# An Antibody Fv Against a Bacterial Helix-Turn-Helix Protein

The starting design was an antibody Fv that sat across helices and adjoining loops of its target, a bacterial helix-turn-helix conjugative transposon-like domain-containing protein. However believable, the structures and binding effects described here were computed, not measured.

Target sequence: MDKETAKKILEIMLTADGGCEFCVRELYLKFIKEFPEYAYLARKMYREEFNQELIIEELAKNHKRSRSCQ

Starting design: VH: EVQLVESGGDLVKPGGSLKLSCAASGFTFSKAIMSWVRQTPDKRLEWVATILFSGLVKYYPDTVKGRFTISRDNAKNTLYLQMSSLKSEDTAMYYCTRILKVNGYYTNSFGYWGQGTSVTVSS VL: NIMMTQSPSSLAVSAGEKVTMNCKSSQSLLNSGIGKNYLAWYQQKPGQSPKLLIYWASSRDSGVPDRFTGSGSGTDFTLTISSVQTEDLAVYYCHQGLYIYSHTFGGGTKLEIK

Predicted structure:
């Protein structure tokens, strides 16, 4: 998978369920697990969108955020 | 203040080409999802195209797919619509629009509209 | 493709009267992940561009007077103007954007003031 295709996929994910940070975070962490060579790109795009660092952690540690992006 | 200003509308013959522009200001353009929406003479509204952040992801209805290309230049804060193989049914007022985002969520609603640019396709 | 049907196509009322107009979609507009219906209402006054009034079926956009109320869920939606004013002369459109990649507008309801 080339970088342009990876960037397209990550941009599509930014619109998931209204672009909710919780939903996008979950998708980006799954993307990094499958495509670790693009972890830098995913972290950069996440930071640019949310002004927060994408911290690799288990999804359960973020249960204080809305699960349904509500 | 968000501002969207369309230009480039004209009278063209069927089969012709035309490129529309939209100058954007008052927001971070590269973080916005942008669209074109047209209004035909019978006053119906029709979505024409949507483009994501970098310009790599683009969406079109079947009515214009293959004939219209949406693009953006984030360095110039400008949205474009390249129209080719124009038909009489493409006659419309063309609006530049921005998707409304509320509290970090995209509403998929057209929250901001320009004043429009008029395209007439006639023999 | 999600079809959008508005009714009535036109109506005329006196200032101060209550107005109700309807919008029906061929599929549910509810995104269960965020609990929002992706239904919007737009107002277009004569000679002007459309203006967003309501997003997510019932949320008023900034600066929209509280006499405008959106309601409904799933496939059946209503825009109500509680006390119509002369500046409300417009065509009103509903719109679905359930997915970012596909948008459909209703045919419009023309509101006239007597």
């Amino acid at each position: 998978m080339d970088k342009e295709t990876a960037k397209k996929i990550l941009e599509i994910m930014l619109t998931a369920d209204g672009g909710c940070e919780f939903c996008v975070r979950e998708l980006y962490l799954k993307f990094i697990k499958e495509f670790p060579e693009y972890a830098y790109l995913a972290r950069k795009m996440y930071r640019e969108e949310f002004n927060q660092e994408l911290i690799i952690e288990e999804l359960a540690k973020n249960h204080k955020r809305s699960r349904s992006c509500q | 203040e968000v501002q969207l200003v369309e230009s480039g509308g004209d009278l063209v013959k069927p089969g012709g080409s035309l490129k529309l522009s939209c100058a954007a200001s008052g927001f971070t353009f590269s973080k916005a999802i942008m669209s074109w929406v047209r209004q035909t003479p019978d006053k119906r509204l029709e979505w024409v195209a949507t483009i994501l952040f970098s310009g790599l992801v683009k969406y079109y209805p079947d009515t214009v797919k293959g004939r219209f290309t949406i693009s953006r230049d984030n360095a110039k804060n400008t949205l474009y619509l390249q129209m080719s193989s124009l038909k009489s049914e493409d006659t419309a007022m063309y609006y530049c629009t921005r998707i409304l985002k509320v509290n970090g969520y995209y509403t998929n609603s057209f929250g901001y509209w320009g004043q429009g640019t008029s395209v007439t396709v006639s023999s | 493709n999600i079809m959008m049907t508005q009714s009535p196509s036109s109506l005329a009322v006196s200032a101060g009267e209550k107005v109700t107009m309807n919008c029906k979609s061929s599929q549910s507009l509810l995104n269960s992940g965020i609990g929002k219906n992706y239904l919007a209402w737009y107002q277009q006054k004569p000679g002007q561009s459309p203006k967003l009034l309501i997003y997510w079926a019932s949320s008023r956009d900034s600066g929209v007077p509280d006499r405008f109320t959106g309601s409904g869920s799933g496939t059946d939606f209503t825009l109500t103007i509680s006390s119509v004013q002369t500046e409300d002369l417009a065509v009103y459109y509903c719109h679905q954007g359930l997915y970012i990649y596909s948008h459909t507008f209703g045919g419009g309801t023309k509101l006239e003031i007597k």

Numbering runs sequentially along each chain, and binder residues are marked heavy or light. CDR-H2 lay along a target helix: heavy L52, F53, L56 and V57 covered its face from target E4 to T15, and heavy S54 hydrogen-bonded to target E11. Heavy K31 bonded to the backbone of target E48, and heavy K101 formed a salt bridge with target E49. Heavy Y105 and Y106 in CDR-H3, with light I34 in CDR-L1, met the target's D17–C20 loop and nearby C69.

## CDR-L1 beside target D17

With light Y38G in the sequence, predicted affinity was about unchanged, and the starting design remained the running best. The tyrosine had only grazed target D17 and G18, and glycine made no lasting contact, so the ring apparently contributed little.

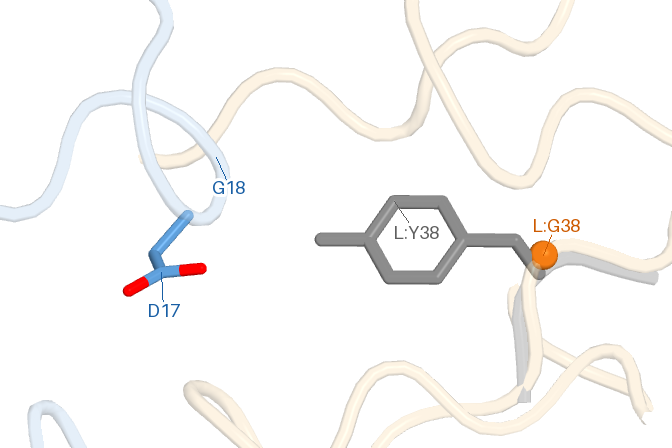
Light Y38G near target D17 and G18, with the old side chain gray, the new one orange and target residues blue. Each close-up shows one of several predicted models, with close polar atoms joined by dashes; the discussion ignores those that don't recur across predictions.

Carrying light G33S/Y38F, the binder formed a stronger predicted interaction than the running best, and both edits were kept. Light G33 had brushed target D17, C69 and Q70, whereas serine settled against D17. Light F38 had no steady partner. A small polar side chain plausibly suited the aspartate, although neither edit was tested alone.

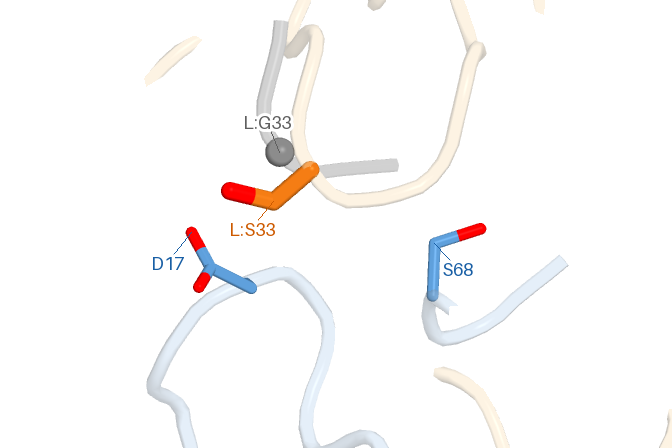
Light G33S with target D17 and S68.

## Around target T15 and G18

Against the running best, heavy L52N was predicted to bind far more weakly. The leucine had rested on target E11 and T15, and the mutant could not be placed reliably. Polar asparagine was probably a poor cover for the nonpolar parts of those side chains.

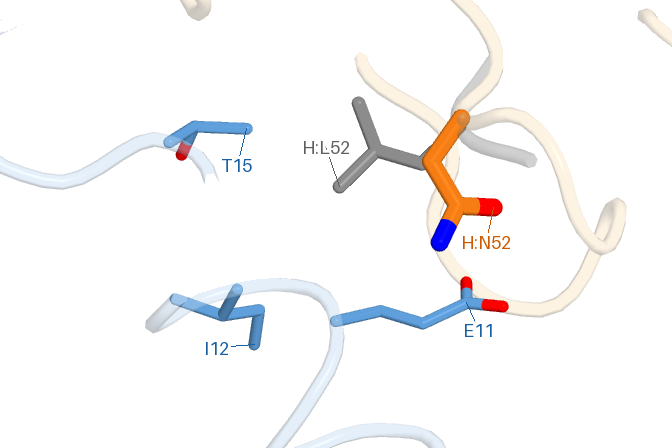
Heavy L52N laid onto the earlier design's pose, with target E11, I12 and T15.

Heavy Y106L left predicted affinity roughly where it was and was not retained. Leucine preserved the packing and backbone hydrogen bond with target G18 but gave up tyrosine's bond to target E49. Both it and light I100 now pressed on target T15, perhaps offsetting that loss.

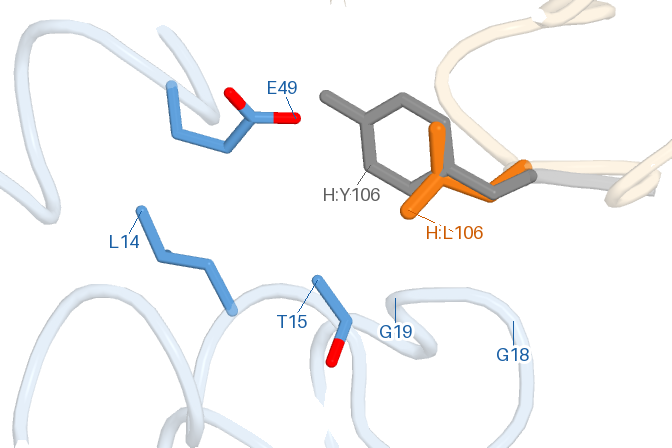
Heavy Y106L with target L14, T15, G18, G19 and E49.

The light I100F mutant underperformed the running best in computed binding. This CDR-L3 isoleucine had only skimmed target T15, while phenylalanine packed against it. Closer contact did not explain the decline, though the rigid ring may have fitted awkwardly.

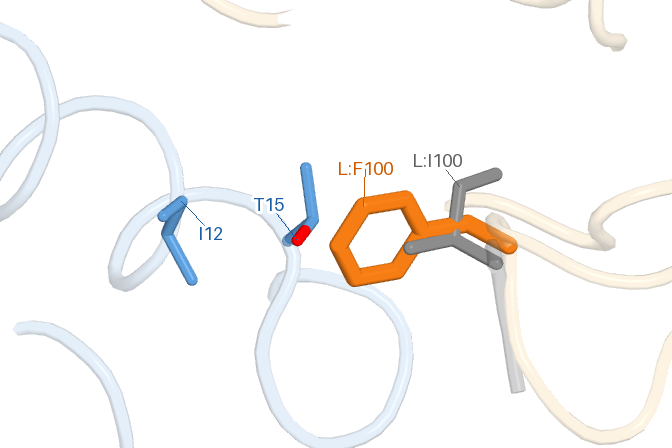
Light I100F with target I12 and T15.

Once heavy Y106S/light I34L was in the sequence, predicted affinity was far lower. The original residues had held target G18 and E49, and D17 and C69, respectively. No dependable pose emerged. Both holds may have loosened, but the effects could not be separated.

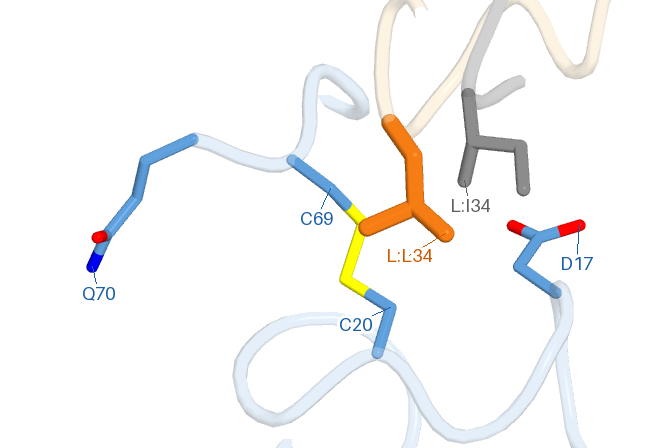
Light I34L with target D17, C20, C69 and Q70.

Carrying heavy G104A, the binder roughly matched the running best in modelled strength, and glycine stayed. Either residue at this CDR-H3 position merely brushed target G18 and G19, so the added methyl group seemed tolerated but idle.

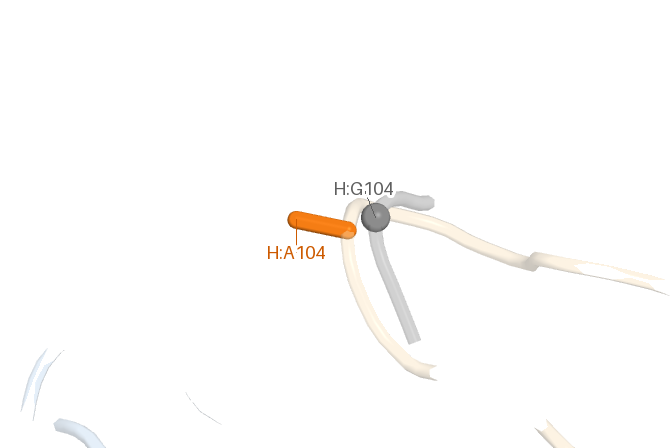
Heavy G104A, with no target residue close enough to be drawn.

## The CDR-H2 and CDR-L3 flanks

Compared with the running best, heavy L56Q gave weaker predicted binding. Leucine had lain across target E4, K7 and K8, which glutamine scarcely reached. These residues carry their charges on hydrocarbon stems, which likely favored a nonpolar partner.

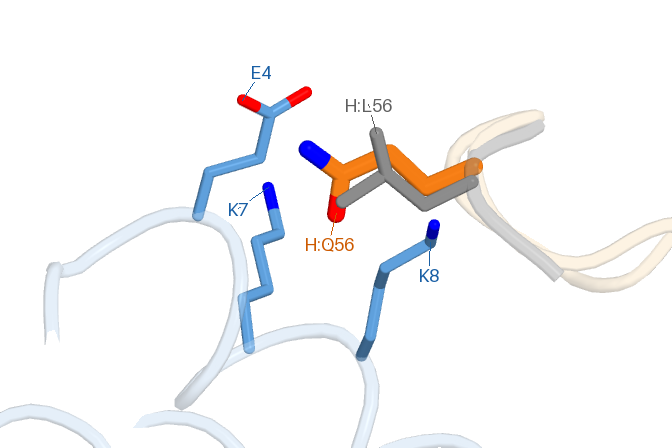
Heavy L56Q with target E4, K7 and K8.

Light Y101D raised predicted affinity and joined the running best. Neither residue at this CDR-L3 position touched the target steadily, but neighboring light I100 now packed on target T15. The benefit may have been indirect, through loop shape or charge; the contacts did not settle it.

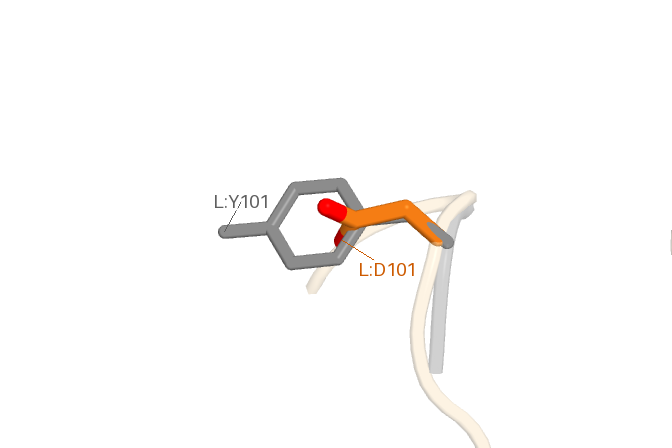
Light Y101D, with no target residue close enough to be drawn.

## CDR-H3 at the target's glycine loop

In predicted binding, the heavy Y106F/light I34S mutant fell short of the running best. Phenylalanine held target G18 but lacked the hydroxyl for E49, and serine only grazed target D17 and C69, where isoleucine had packed. Either loss could have mattered. Renewed contacts of heavy K31 with target E48 and heavy F53 with target T15 evidently did not compensate.

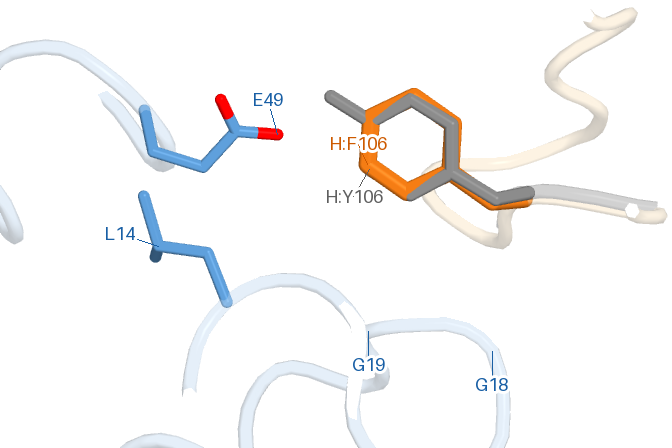
Heavy Y106F with target L14, G18, G19 and E49.

With heavy N108Y in place, computed affinity was far lower. Asparagine had made no stable target contact. Tyrosine gained a hydrogen bond to the backbone of target T15, but the binder shifted, suggesting that accommodating the ring cost more than the bond returned.

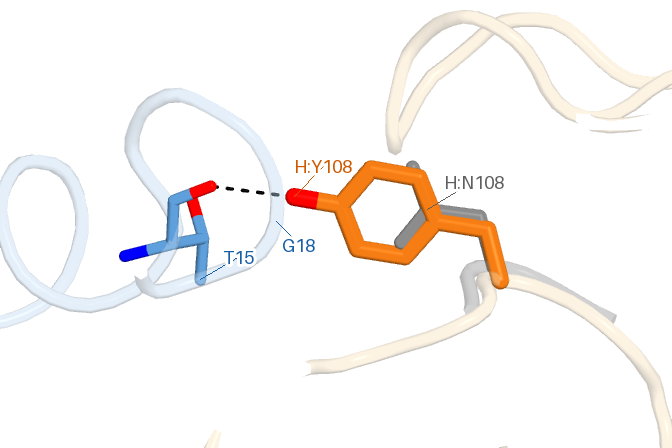
Heavy N108Y with target T15 and G18.

Carrying heavy Y106R, the binder formed a far weaker predicted interaction than the running best. Tyrosine's hold on target G18 and E49 gave way to an uncertain pose. Arginine might have paired with that glutamate, but its long, charged side chain probably fitted poorly against the loop.

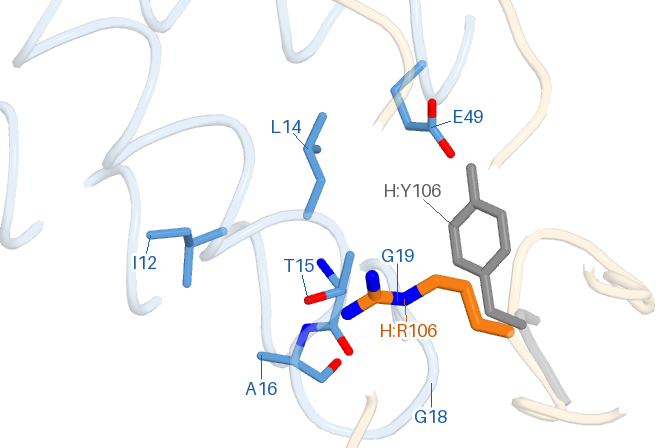
Heavy Y106R laid onto the earlier design's pose, with target residues including T15, G18 and E49.

## CDR-H2 on the helix, CDR-L1 on the loop

Heavy L52M/light S33K was far weaker than the running best in modelled binding. Methionine kept leucine's packing on target T15 but not E11. Lysine added a salt bridge to target D17 but lost the backbone hydrogen bond that serine had been making with target C69. Heavy Y106 also replaced light I100 against target T15. The losses apparently outweighed the new charge pair, though neither edit could be blamed alone.

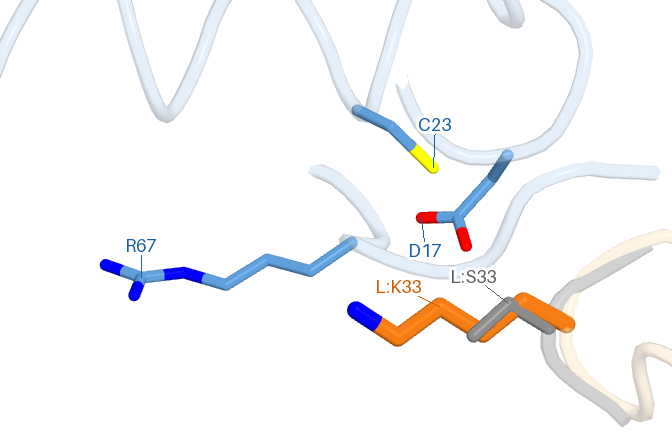
Light S33K with target D17, C23 and R67.

Heavy L56V/Y59N lowered predicted affinity. The shorter valine covered target K7 and K8 but no longer E4, and asparagine gave up tyrosine's faint contact with target I12. Thinner coverage of the helix was a likely cause, despite regained packing of heavy F53 on target T15 and heavy Y105 on target C69.

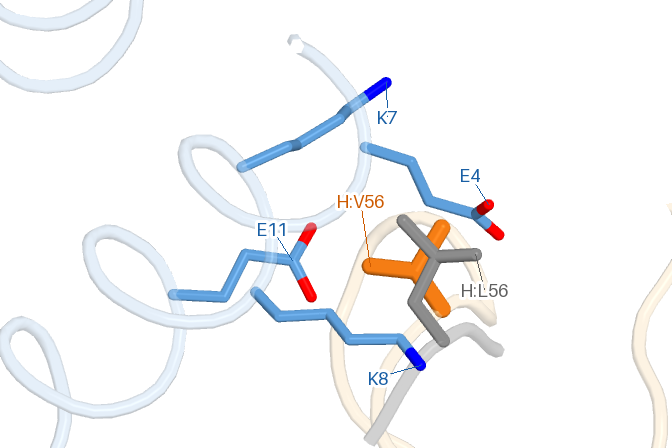
Heavy L56V with target E4, K7, K8 and E11.

## Target D17 to C20, and C69

The heavy Y105T mutant fell far below the running best in predicted binding. Tyrosine had leaned on target C20 and bonded to the backbone of target C69. With threonine, no trustworthy pose was found; its short, branched side chain may have been unable to reach either cysteine.

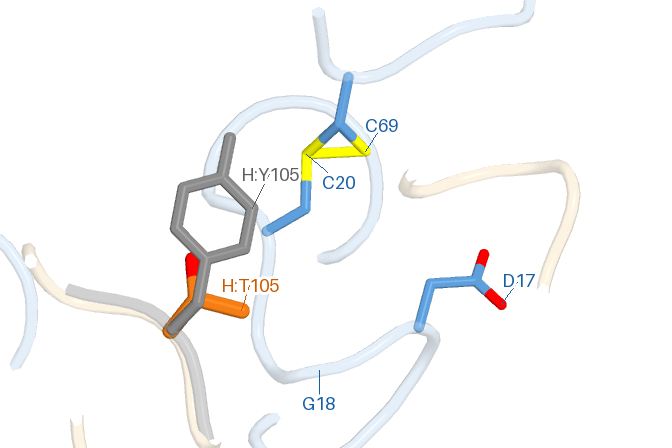
Heavy Y105T laid onto the earlier design's pose, with target D17, G18, C20 and C69.

Once heavy Y106N/light S33H was introduced, expected affinity was lower. Asparagine retained target G18 but lost E49. Histidine hydrogen-bonded to target D17 but lacked serine's backbone bond to target C69, and light I100 stopped packing on target T15. Any of these losses could have contributed.

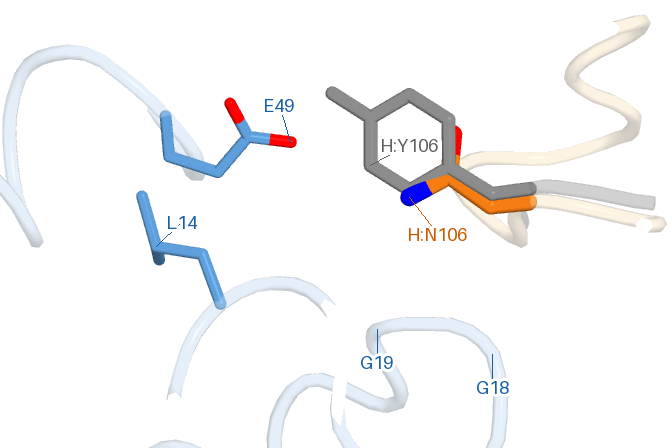
Heavy Y106N with target L14, G18, G19 and E49.

Carrying heavy Y105M/light Y99H, the binder formed a stronger predicted interaction than the running best, and both edits were kept. Methionine still packed on target C20, without tyrosine's bond to C69. Light position 99, in CDR-L3, had no steady target contact before or after, and light S33 ceased packing on target D17. A long, flexible, nonpolar side chain may have suited the cysteine, but the contacts did not explain the gain or assign it to either edit.

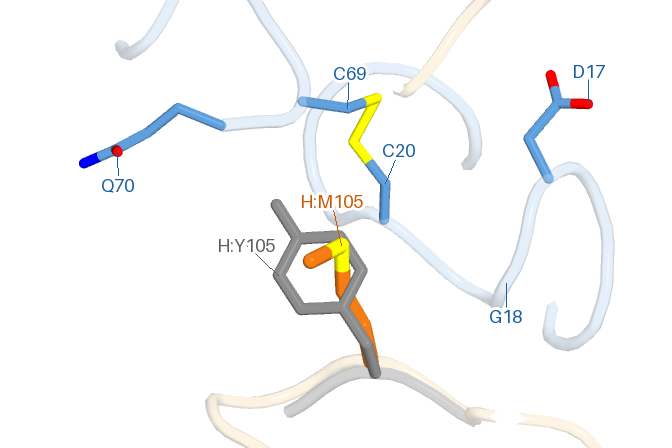
Heavy Y105M with target D17, G18, C20, C69 and Q70.

## The whole interface

The best design combined heavy Y105M with light G33S/Y38F/Y99H/Y101D and was predicted to bind far better than the start. Its confidently modelled interface preserved the original CDR-H2 contacts and included light N31 hydrogen-bonded to target D17 and light I100 against target T15.

Final design: VH: EVQLVESGGDLVKPGGSLKLSCAASGFTFSKAIMSWVRQTPDKRLEWVATILFSGLVKYYPDTVKGRFTISRDNAKNTLYLQMSSLKSEDTAMYYCTRILKVNGMYTNSFGYWGQGTSVTVSS VL: NIMMTQSPSSLAVSAGEKVTMNCKSSQSLLNSSIGKNFLAWYQQKPGQSPKLLIYWASSRDSGVPDRFTGSGSGTDFTLTISSVQTEDLAVYYCHQGLHIDSHTFGGGTKLEIK

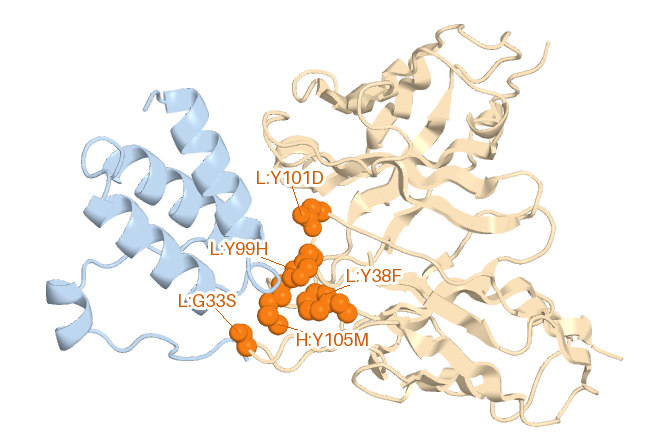
The final complex, with the target pale blue, the binder pale orange and side chains that differ from the start as orange spheres.

The predictions favored nonpolar cover on the target's E4–T15 helix, particularly leucines at heavy 52 and 56. Heavy F53 and V57 completed that surface, and heavy S54, K31 and K101 supplied polar links to target E11, E48 and E49, though none of these was varied.

At the target's loops, they favored a long side chain at heavy 105, methionine or tyrosine, against target C20, and tyrosine or leucine at heavy 106, with its backbone bonded to target G18. The preferred light chain had serine at 33, isoleucines at 34 and 100, and aspartate at 101, although positions 33 and 34 were changed only in paired edits.

The predictions argued against polar amides at heavy 52 and 56, threonine at heavy 105, arginine at heavy 106, and bulky rings at heavy 108 or light 100. They also disfavored mutants that gained a hydrogen bond or salt bridge while disturbing the existing fit.